Designing a minibinder against an Ignatzschineria transporter

The site on this Ignatzschineria transporter poses a mixed chemical problem. It offers a strand edge whose backbone can take hydrogen-bond partners, with nonpolar side chains and charged groups close together around it. A binder has to cover that surface while making up for the water it strips from the polar atoms.

The target sequence, possibly just one domain of the protein: MQKVSARNQLVGKVSAIFEGSVNNEVIVTLDNGDELVTVITKQSCSTLDIAIGTKVMAIIKAPWVVLASPDCQWQFSARNQFEGTITSVMEGAVNSTIHFTTSKGLTLCAVVTNESVEGMGLEKGKDILGLVKASSIILATEKH

The starting minibinder, 89 residues long: GRRRRVIEVEPRSLEELREFFRGLLREVASNRELRRQLRRRIRRVMRSIEHVPRVTFAVEASDGSEVRVRVDPLEDGFRVFAEIFEPEQ

Computed backbone of the complex, before any changes:
């Protein structure tokens, strides 16, 4: 039974915490070995008892994964920049669902407009850069 | 249980902190996987440590060996607490 509606549910452990005044930067090492940078309020970190070694699930909505061409002339402020290769493009009425996989085997799901698919030439086998803002990631811990 | 070695130091400057980290990398030099992960984390820490109240991290190799580090900026330098864990059997 599905319990969370987001298409990216990534499990890992907290491997670094850079404390700030209001927010913490929490680095998660995912089960596949890729790293994810998140920015979580200090209050949320306290409530969730987030510490080094804590098992977490990182939740990222597919529309919040921005796709860019690897040879793009721009540099991006997004703290998470995943280099990967497109493994599927599933066309819907107005939007397409794109899956891409990093070299370490992490698969991510993005949702983009059909215009973007055509304009960027998105197809299986194409190298792509996935961008995810650290502040857009929800962290969850197991209840108890 | 688990065998570990503890190091606590108070570098007086960013350069002394960097030298401590060079030493820490030498302590794990025989474990290429752990050393690579530690070096990458240290690089990230050195870029930000002057701007945050505390950094805590752990790196772990597939054999279970691990390094855990906490760095607390102080008014006149840093306090560093490091733990080096042996591989699990």
């Amino acid at each position: 039974m599905q319990k969370v509606s987001a298409r990216n549910q990534l499990v890992g452990k907290v491997s670094a915490i850079f404390e700030g005044s209001v927010n913490n930067e929490v680095i998660v090492t995912l089960d596949n070995g890729d790293e994810l940078v998140t920015v979580i309020t200090k209050q949320s970190c306290s409530t969730l008892d987030i510490a080094i070694g804590t098992k977490v699930m990182a939740i990222i909505k597919a529309p919040w994964v921005v796709l860019a061409s690897p040879d793009c002339q721009w540099q991006f402020s997004a703290r998470n920049q995943f280099e990967g290769t497109i493994t599927s493009v599933m066309e819907g009425a107005v939007n397409s669902t794109i899956h891409f996989t990093t070299s370490k085997g992490l698969t991510l799901c993005a949702v983009v407009t059909n215009e973007s698919v055509e304009g960027m030439g998105l197809e299986k086998g194409k190298d792509i850069l996935g961008l995810v803002k650290a502040s857009s990631i929800i962290l969850a811990t197991e209840k108890h | 249980g688990r065998r570990r070695r503890v190091i606590e130091v108070e570098p007086r400057s960013l350069e002394e902190l960097r030298e401590f980290f060079r030493g820490l990398l030498r302590e794990v030099a025989s474990n290429r996987e752990l050393r690579r992960q530690l070096r990458r984390r240290i690089r990230r820490v050195m870029r930000s440590i002057e701007h945050v109240p505390r950094v805590t991290f752990a790196v772990e190799a597939s054999d279970g060996s691990e390094v855990r580090v906490r760095v607390d900026p102080l008014e006149d330098g840093f306090r560093v607490f490091a733990e080096i864990f042996e591989p699990e059997q």

All structures and outcomes here are computed, and none has been tested by experiment.

At the start, the binder's second strand pairs with the target's strand, with backbone hydrogen bonds running from Arg54, Thr56 and Ala58 to target Glu19, Ile17 and Ser15. The binder's second helix lies alongside, presenting Arg40, Arg41, Arg44 and Val45 to target Ala16, Phe18, Glu25 and Glu35. Each design makes a replacement in the template, meaning the best design so far, and is compared with it.

R44Y, in the second helix, leaves predicted binding about the same. The arginine rests against target Phe18 and forms a salt bridge with Glu25, but sits near the like charge of target Arg79. Tyrosine keeps the Phe18 contact, reaches target Ile27 and hydrogen-bonds to both Glu25 and Arg79. These contacts may simply offset the lost salt bridge, and the template keeps Arg44.

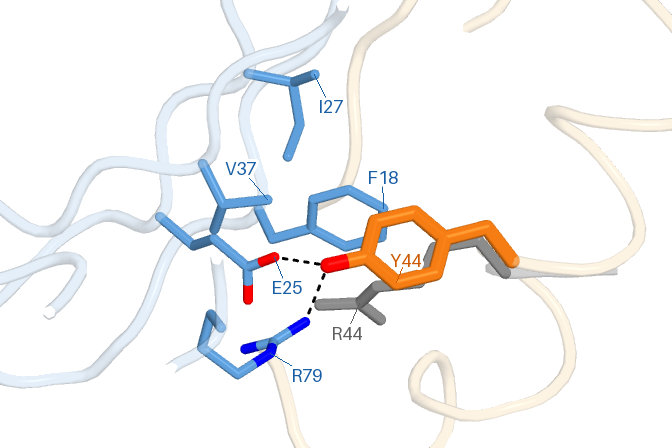
R44Y with the old side chain in gray, the new one in orange, and target Phe18, Glu25, Ile27, Val37 and Arg79 in blue. In every panel, a dashed line is a polar contact in that particular model; the text follows the consensus of the predictions, so the two can differ.

V52H, in the loop before the second strand, gives a predicted gain. Valine only grazes target Glu19, whereas histidine lies against both Phe18 and Glu19 and hydrogen-bonds to the Glu19 backbone. A flat ring with polar nitrogens plausibly suits a spot where an aromatic side chain adjoins exposed backbone. This design becomes the template.

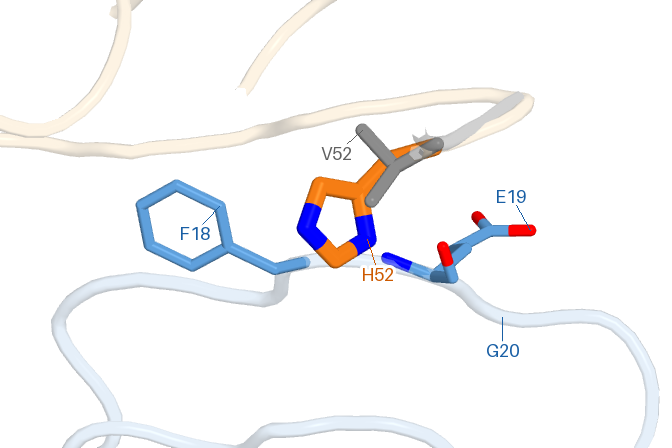
V52H beside target Phe18, Glu19 and Gly20.

R54H, in the second strand, is predicted to weaken binding. Histidine retains the backbone hydrogen bond and the packing with target Glu19, but its neighbours suffer: binder His52 no longer rests against Glu19, and Pro53 loses touch with target Glu19 and Gly20. The replacement seems to loosen this end of the pairing, so Arg54 stays.

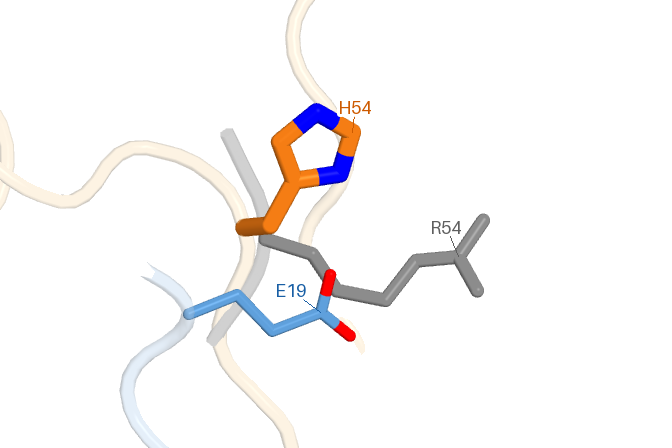
R54H next to target Glu19.

F57Q, further along that strand, brings a large predicted loss and is dropped. Both side chains touch target Ala16, while binder Arg41 trades its own Ala16 contact for a hydrogen bond to the backbone of target Ser15. Such modest shifts hardly explain the size of the loss. Possibly the phenyl ring supplies nonpolar bulk that a flexible, polar amide cannot.

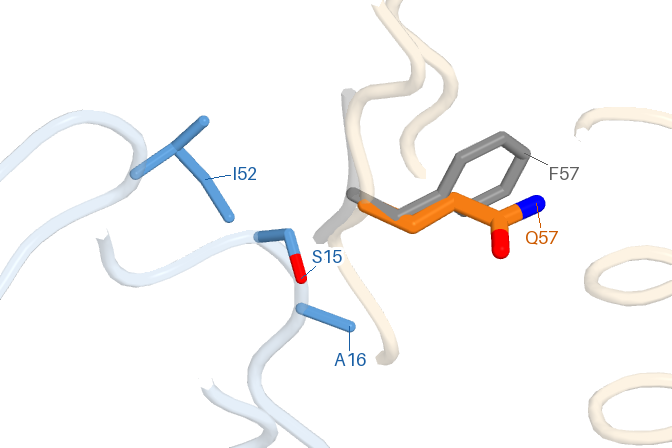
F57Q with target Ser15, Ala16 and Ile52.

With A58I, the design is less likely to bind, by the model. Isoleucine preserves this strand position's backbone hydrogen bond to target Ser15 and adds packing against Ser15 and target Ile52. The extra contact does not pay, perhaps because a branched side chain is awkward to fit here. The template retains alanine.

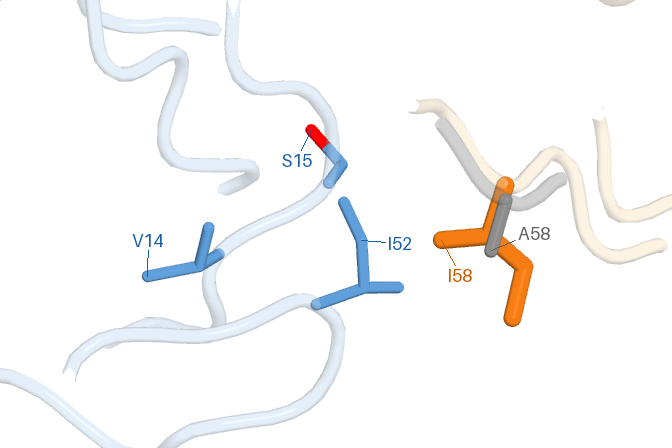
A58I near target Val14, Ser15 and Ile52.

R41E, in the second helix, is predicted to destabilize the complex severely. Arginine hydrogen-bonds to target Ser15, touches Ala16 and pairs with Glu35. Glutamate gives all that up and puts a negative charge beside Glu35. Binder Arg44 switches from target Glu25 to Glu35, binder Arg40 ends up near the like charge of target Lys104, and binder His52 loses its hydrogen bond. The charge reversal appears to disturb much of the interface and is discarded.

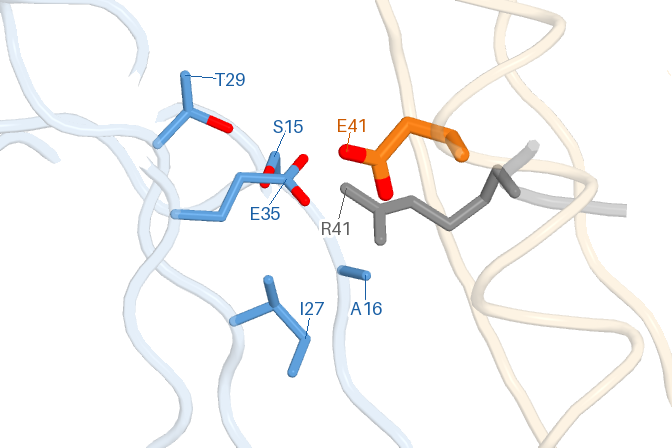
R41E among target Ser15, Ala16, Ile27, Thr29 and Glu35.

F57W makes no appreciable difference to predicted binding. Tryptophan meets target Ala16 as phenylalanine does, and the other contacts hold. Set beside the glutamine result, this suggests that a large, mostly nonpolar ring is what the position needs. Phe57 remains in the template.

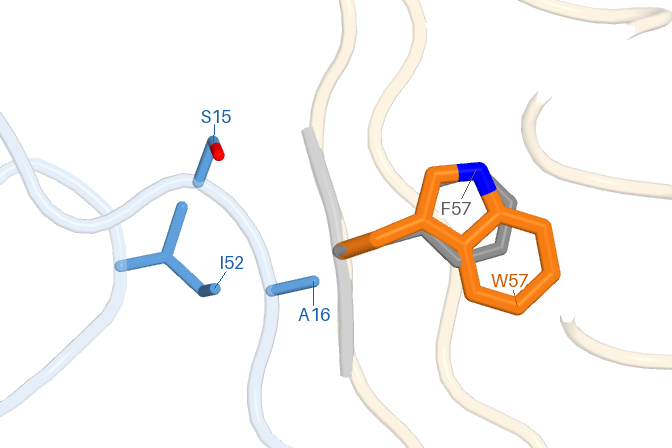
F57W alongside target Ser15, Ala16 and Ile52.

T56F, in the middle of the paired strand, comes out as a predicted loss. Like threonine, phenylalanine bonds through its backbone to target Ile17 and touches target Ile52. Binder Arg54 gains a salt bridge with target Glu19, but binder Pro53 loses its contacts with Glu19 and Gly20. The bulky ring may shift how the strand sits, and Thr56 is kept.

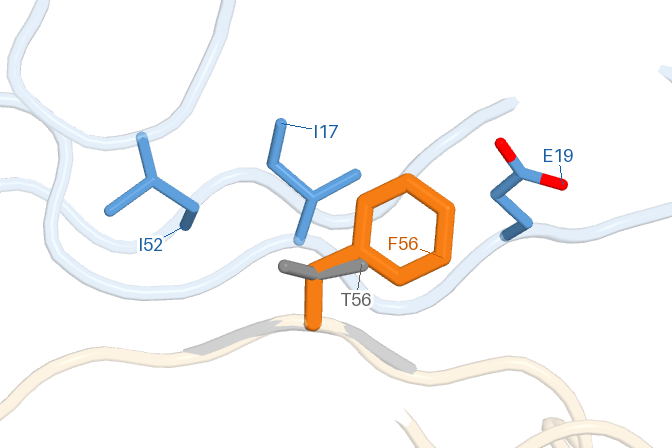
T56F with target Ile17, Glu19 and Ile52.

After R40Y, in the second helix, the design is about as likely to bind as the template, by the model. The salt bridge to target Glu35 gives way to a hydrogen bond and packing with the same residue, while binder Arg44 slips off target Phe18. A positive charge thus seems dispensable at position 40, though with nothing gained the arginine stays.

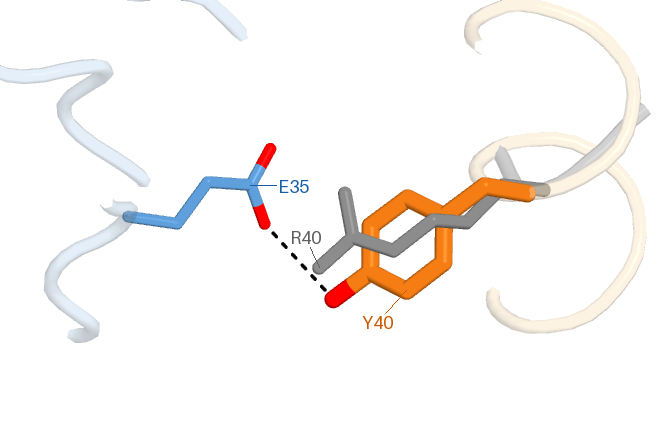
R40Y beside target Glu35.

R41D is predicted to weaken binding greatly. Aspartate forfeits the arginine's contacts with target Ser15, Ala16 and Glu35, and binder Arg44 again leaves target Glu25 for Glu35. Acids of both lengths fare badly, which points to repulsion from Glu35, the missing arginine contacts, or both. Arg41 is retained.

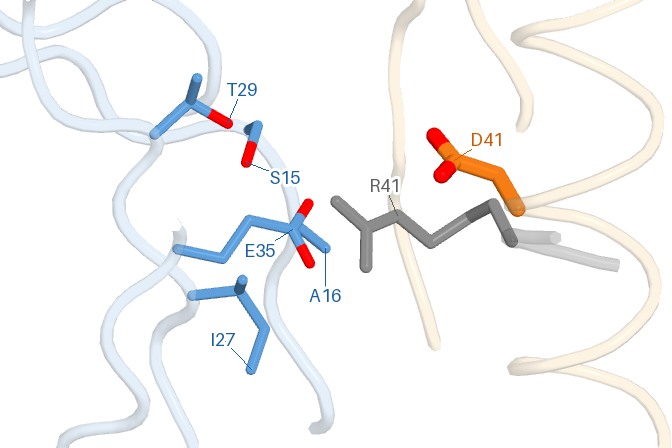
R41D with target Ser15, Ala16, Ile27, Thr29 and Glu35.

For R44Q, the prediction is essentially unchanged. Glutamine only brushes target Phe18, and both the salt bridge with Glu25 and the close approach to Arg79 disappear. Binder His52 and Pro53 also lose some packing around target Glu19 and Gly20. Relief of charge repulsion may balance these losses, in line with the tyrosine result. The template is unaltered.

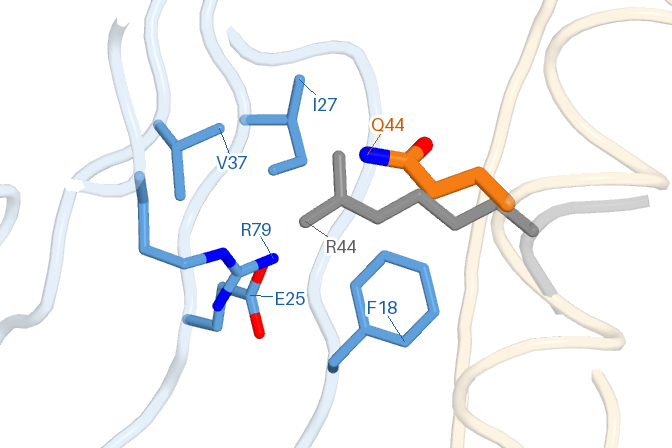
R44Q among target Phe18, Glu25, Ile27, Val37 and Arg79.

R54N leaves the design less likely to bind, by the model. Asparagine maintains the backbone bond and packing with target Glu19 and even adds a hydrogen bond to it, so the contacts do not explain the loss. Since histidine also falls short, arginine's length or its positive charge near Glu19 may matter. Arg54 stays.

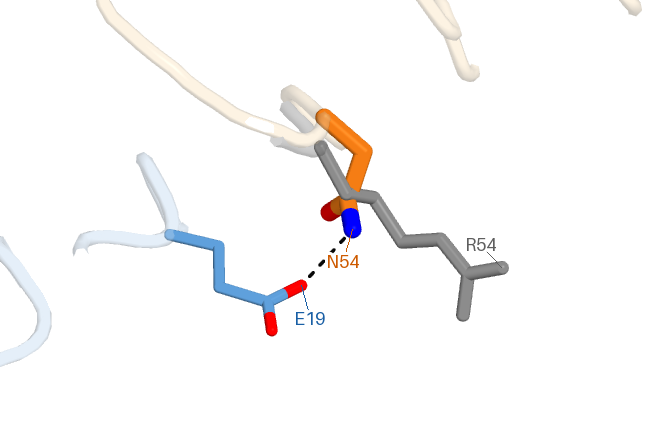
R54N beside target Glu19.

F57Y is predicted to destabilize the complex and is not carried forward. The ring still meets target Ala16, and no changed contact accounts for the result. With tryptophan tolerated and glutamine much worse, a reasonable inference is that this position dislikes a polar group at the tip of the side chain.

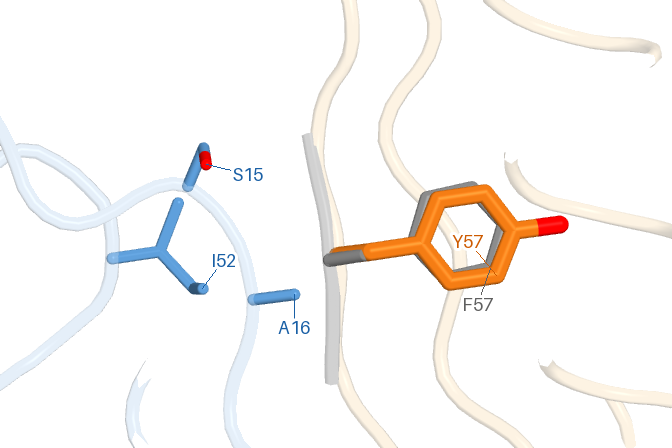
F57Y near target Ser15, Ala16 and Ile52.

P53E, at the start of the second strand, is predicted to strengthen binding. Proline rests against target Glu19 and Gly20 but has no backbone NH to donate. Glutamate keeps the Gly20 contact, makes a backbone hydrogen bond with Glu19 and forms a salt bridge with Lys42 on a target helix. Binder His52 loses its bond to the Glu19 backbone, a cost apparently outweighed by the extended pairing, the new charge pair, or both. This design, which also carries His52, becomes the template.

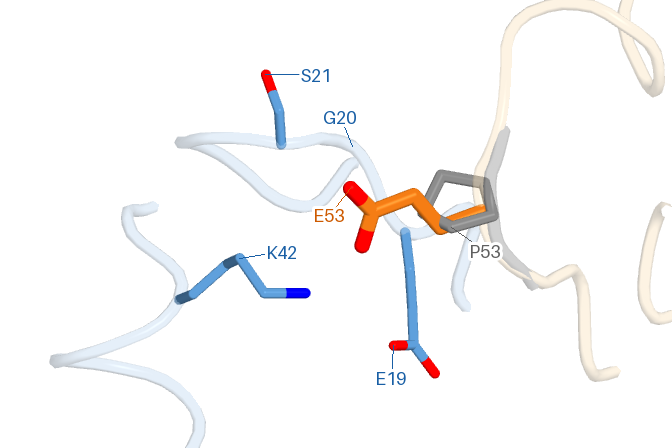
P53E with target Glu19, Gly20, Ser21 and Lys42.

S65D, in the binder's third strand, yields neither a predicted gain nor a loss. Neither serine nor aspartate makes lasting contact with the target, so the new charge probably has little to act on. Ser65 is kept.

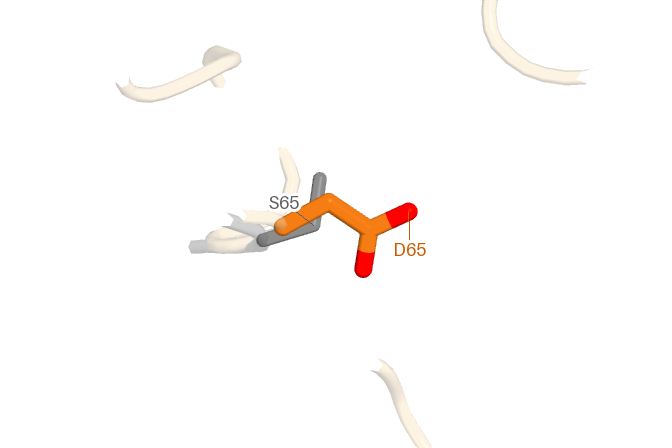
S65D, with no target residue near enough to be drawn.

E8R, in the first strand, leaves modelled binding about where it was. Both side chains lack a persistent partner on the target, which is presumably why this charge reversal matters so much less than those at position 41. The template keeps Glu8.

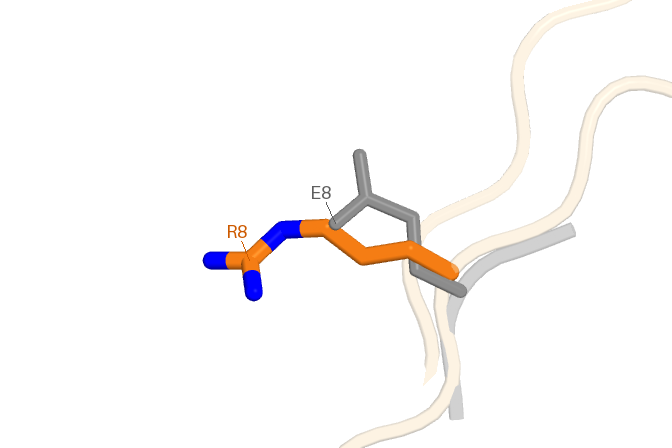
E8R, with no target residue within drawing range.

The best design overall is V52H/P53E. It shows a large predicted gain over the start, and its interface is modelled with confidence.

Its sequence: GRRRRVIEVEPRSLEELREFFRGLLREVASNRELRRQLRRRIRRVMRSIEHHERVTFAVEASDGSEVRVRVDPLEDGFRVFAEIFEPEQ

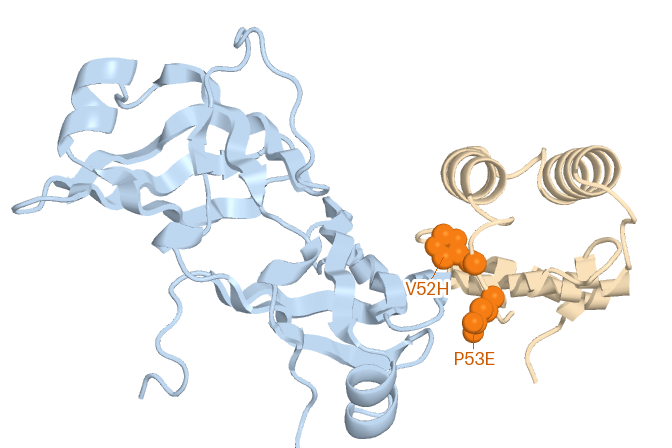
The whole final complex, with the target in pale blue, the binder in pale orange and the V52H/P53E side chains as orange spheres.

For this target, the predictions favor a binder strand paired along target Ser15 to Glu19. At one end, they prefer histidine at binder position 52, against target Phe18 and Glu19, and glutamate at 53, where it can join the backbone pairing and reach target Lys42. Along the rest of the binder strand, they favor arginine at 54, compact residues such as Thr56 and Ala58, and a large nonpolar ring, phenylalanine or tryptophan, at 57. Binder Val45 and Val55 also touch target Phe18, but neither has been varied.

On the binder helix, the predictions favor keeping Arg41 opposite target Glu35, while positions 40 and 44 tolerate the neutral hydrogen-bonding residues tried. The things to avoid are an acid at 41, a polar tip at 57, shorter polar residues at 54, and extra bulk at 56 or 58, even where it adds contacts.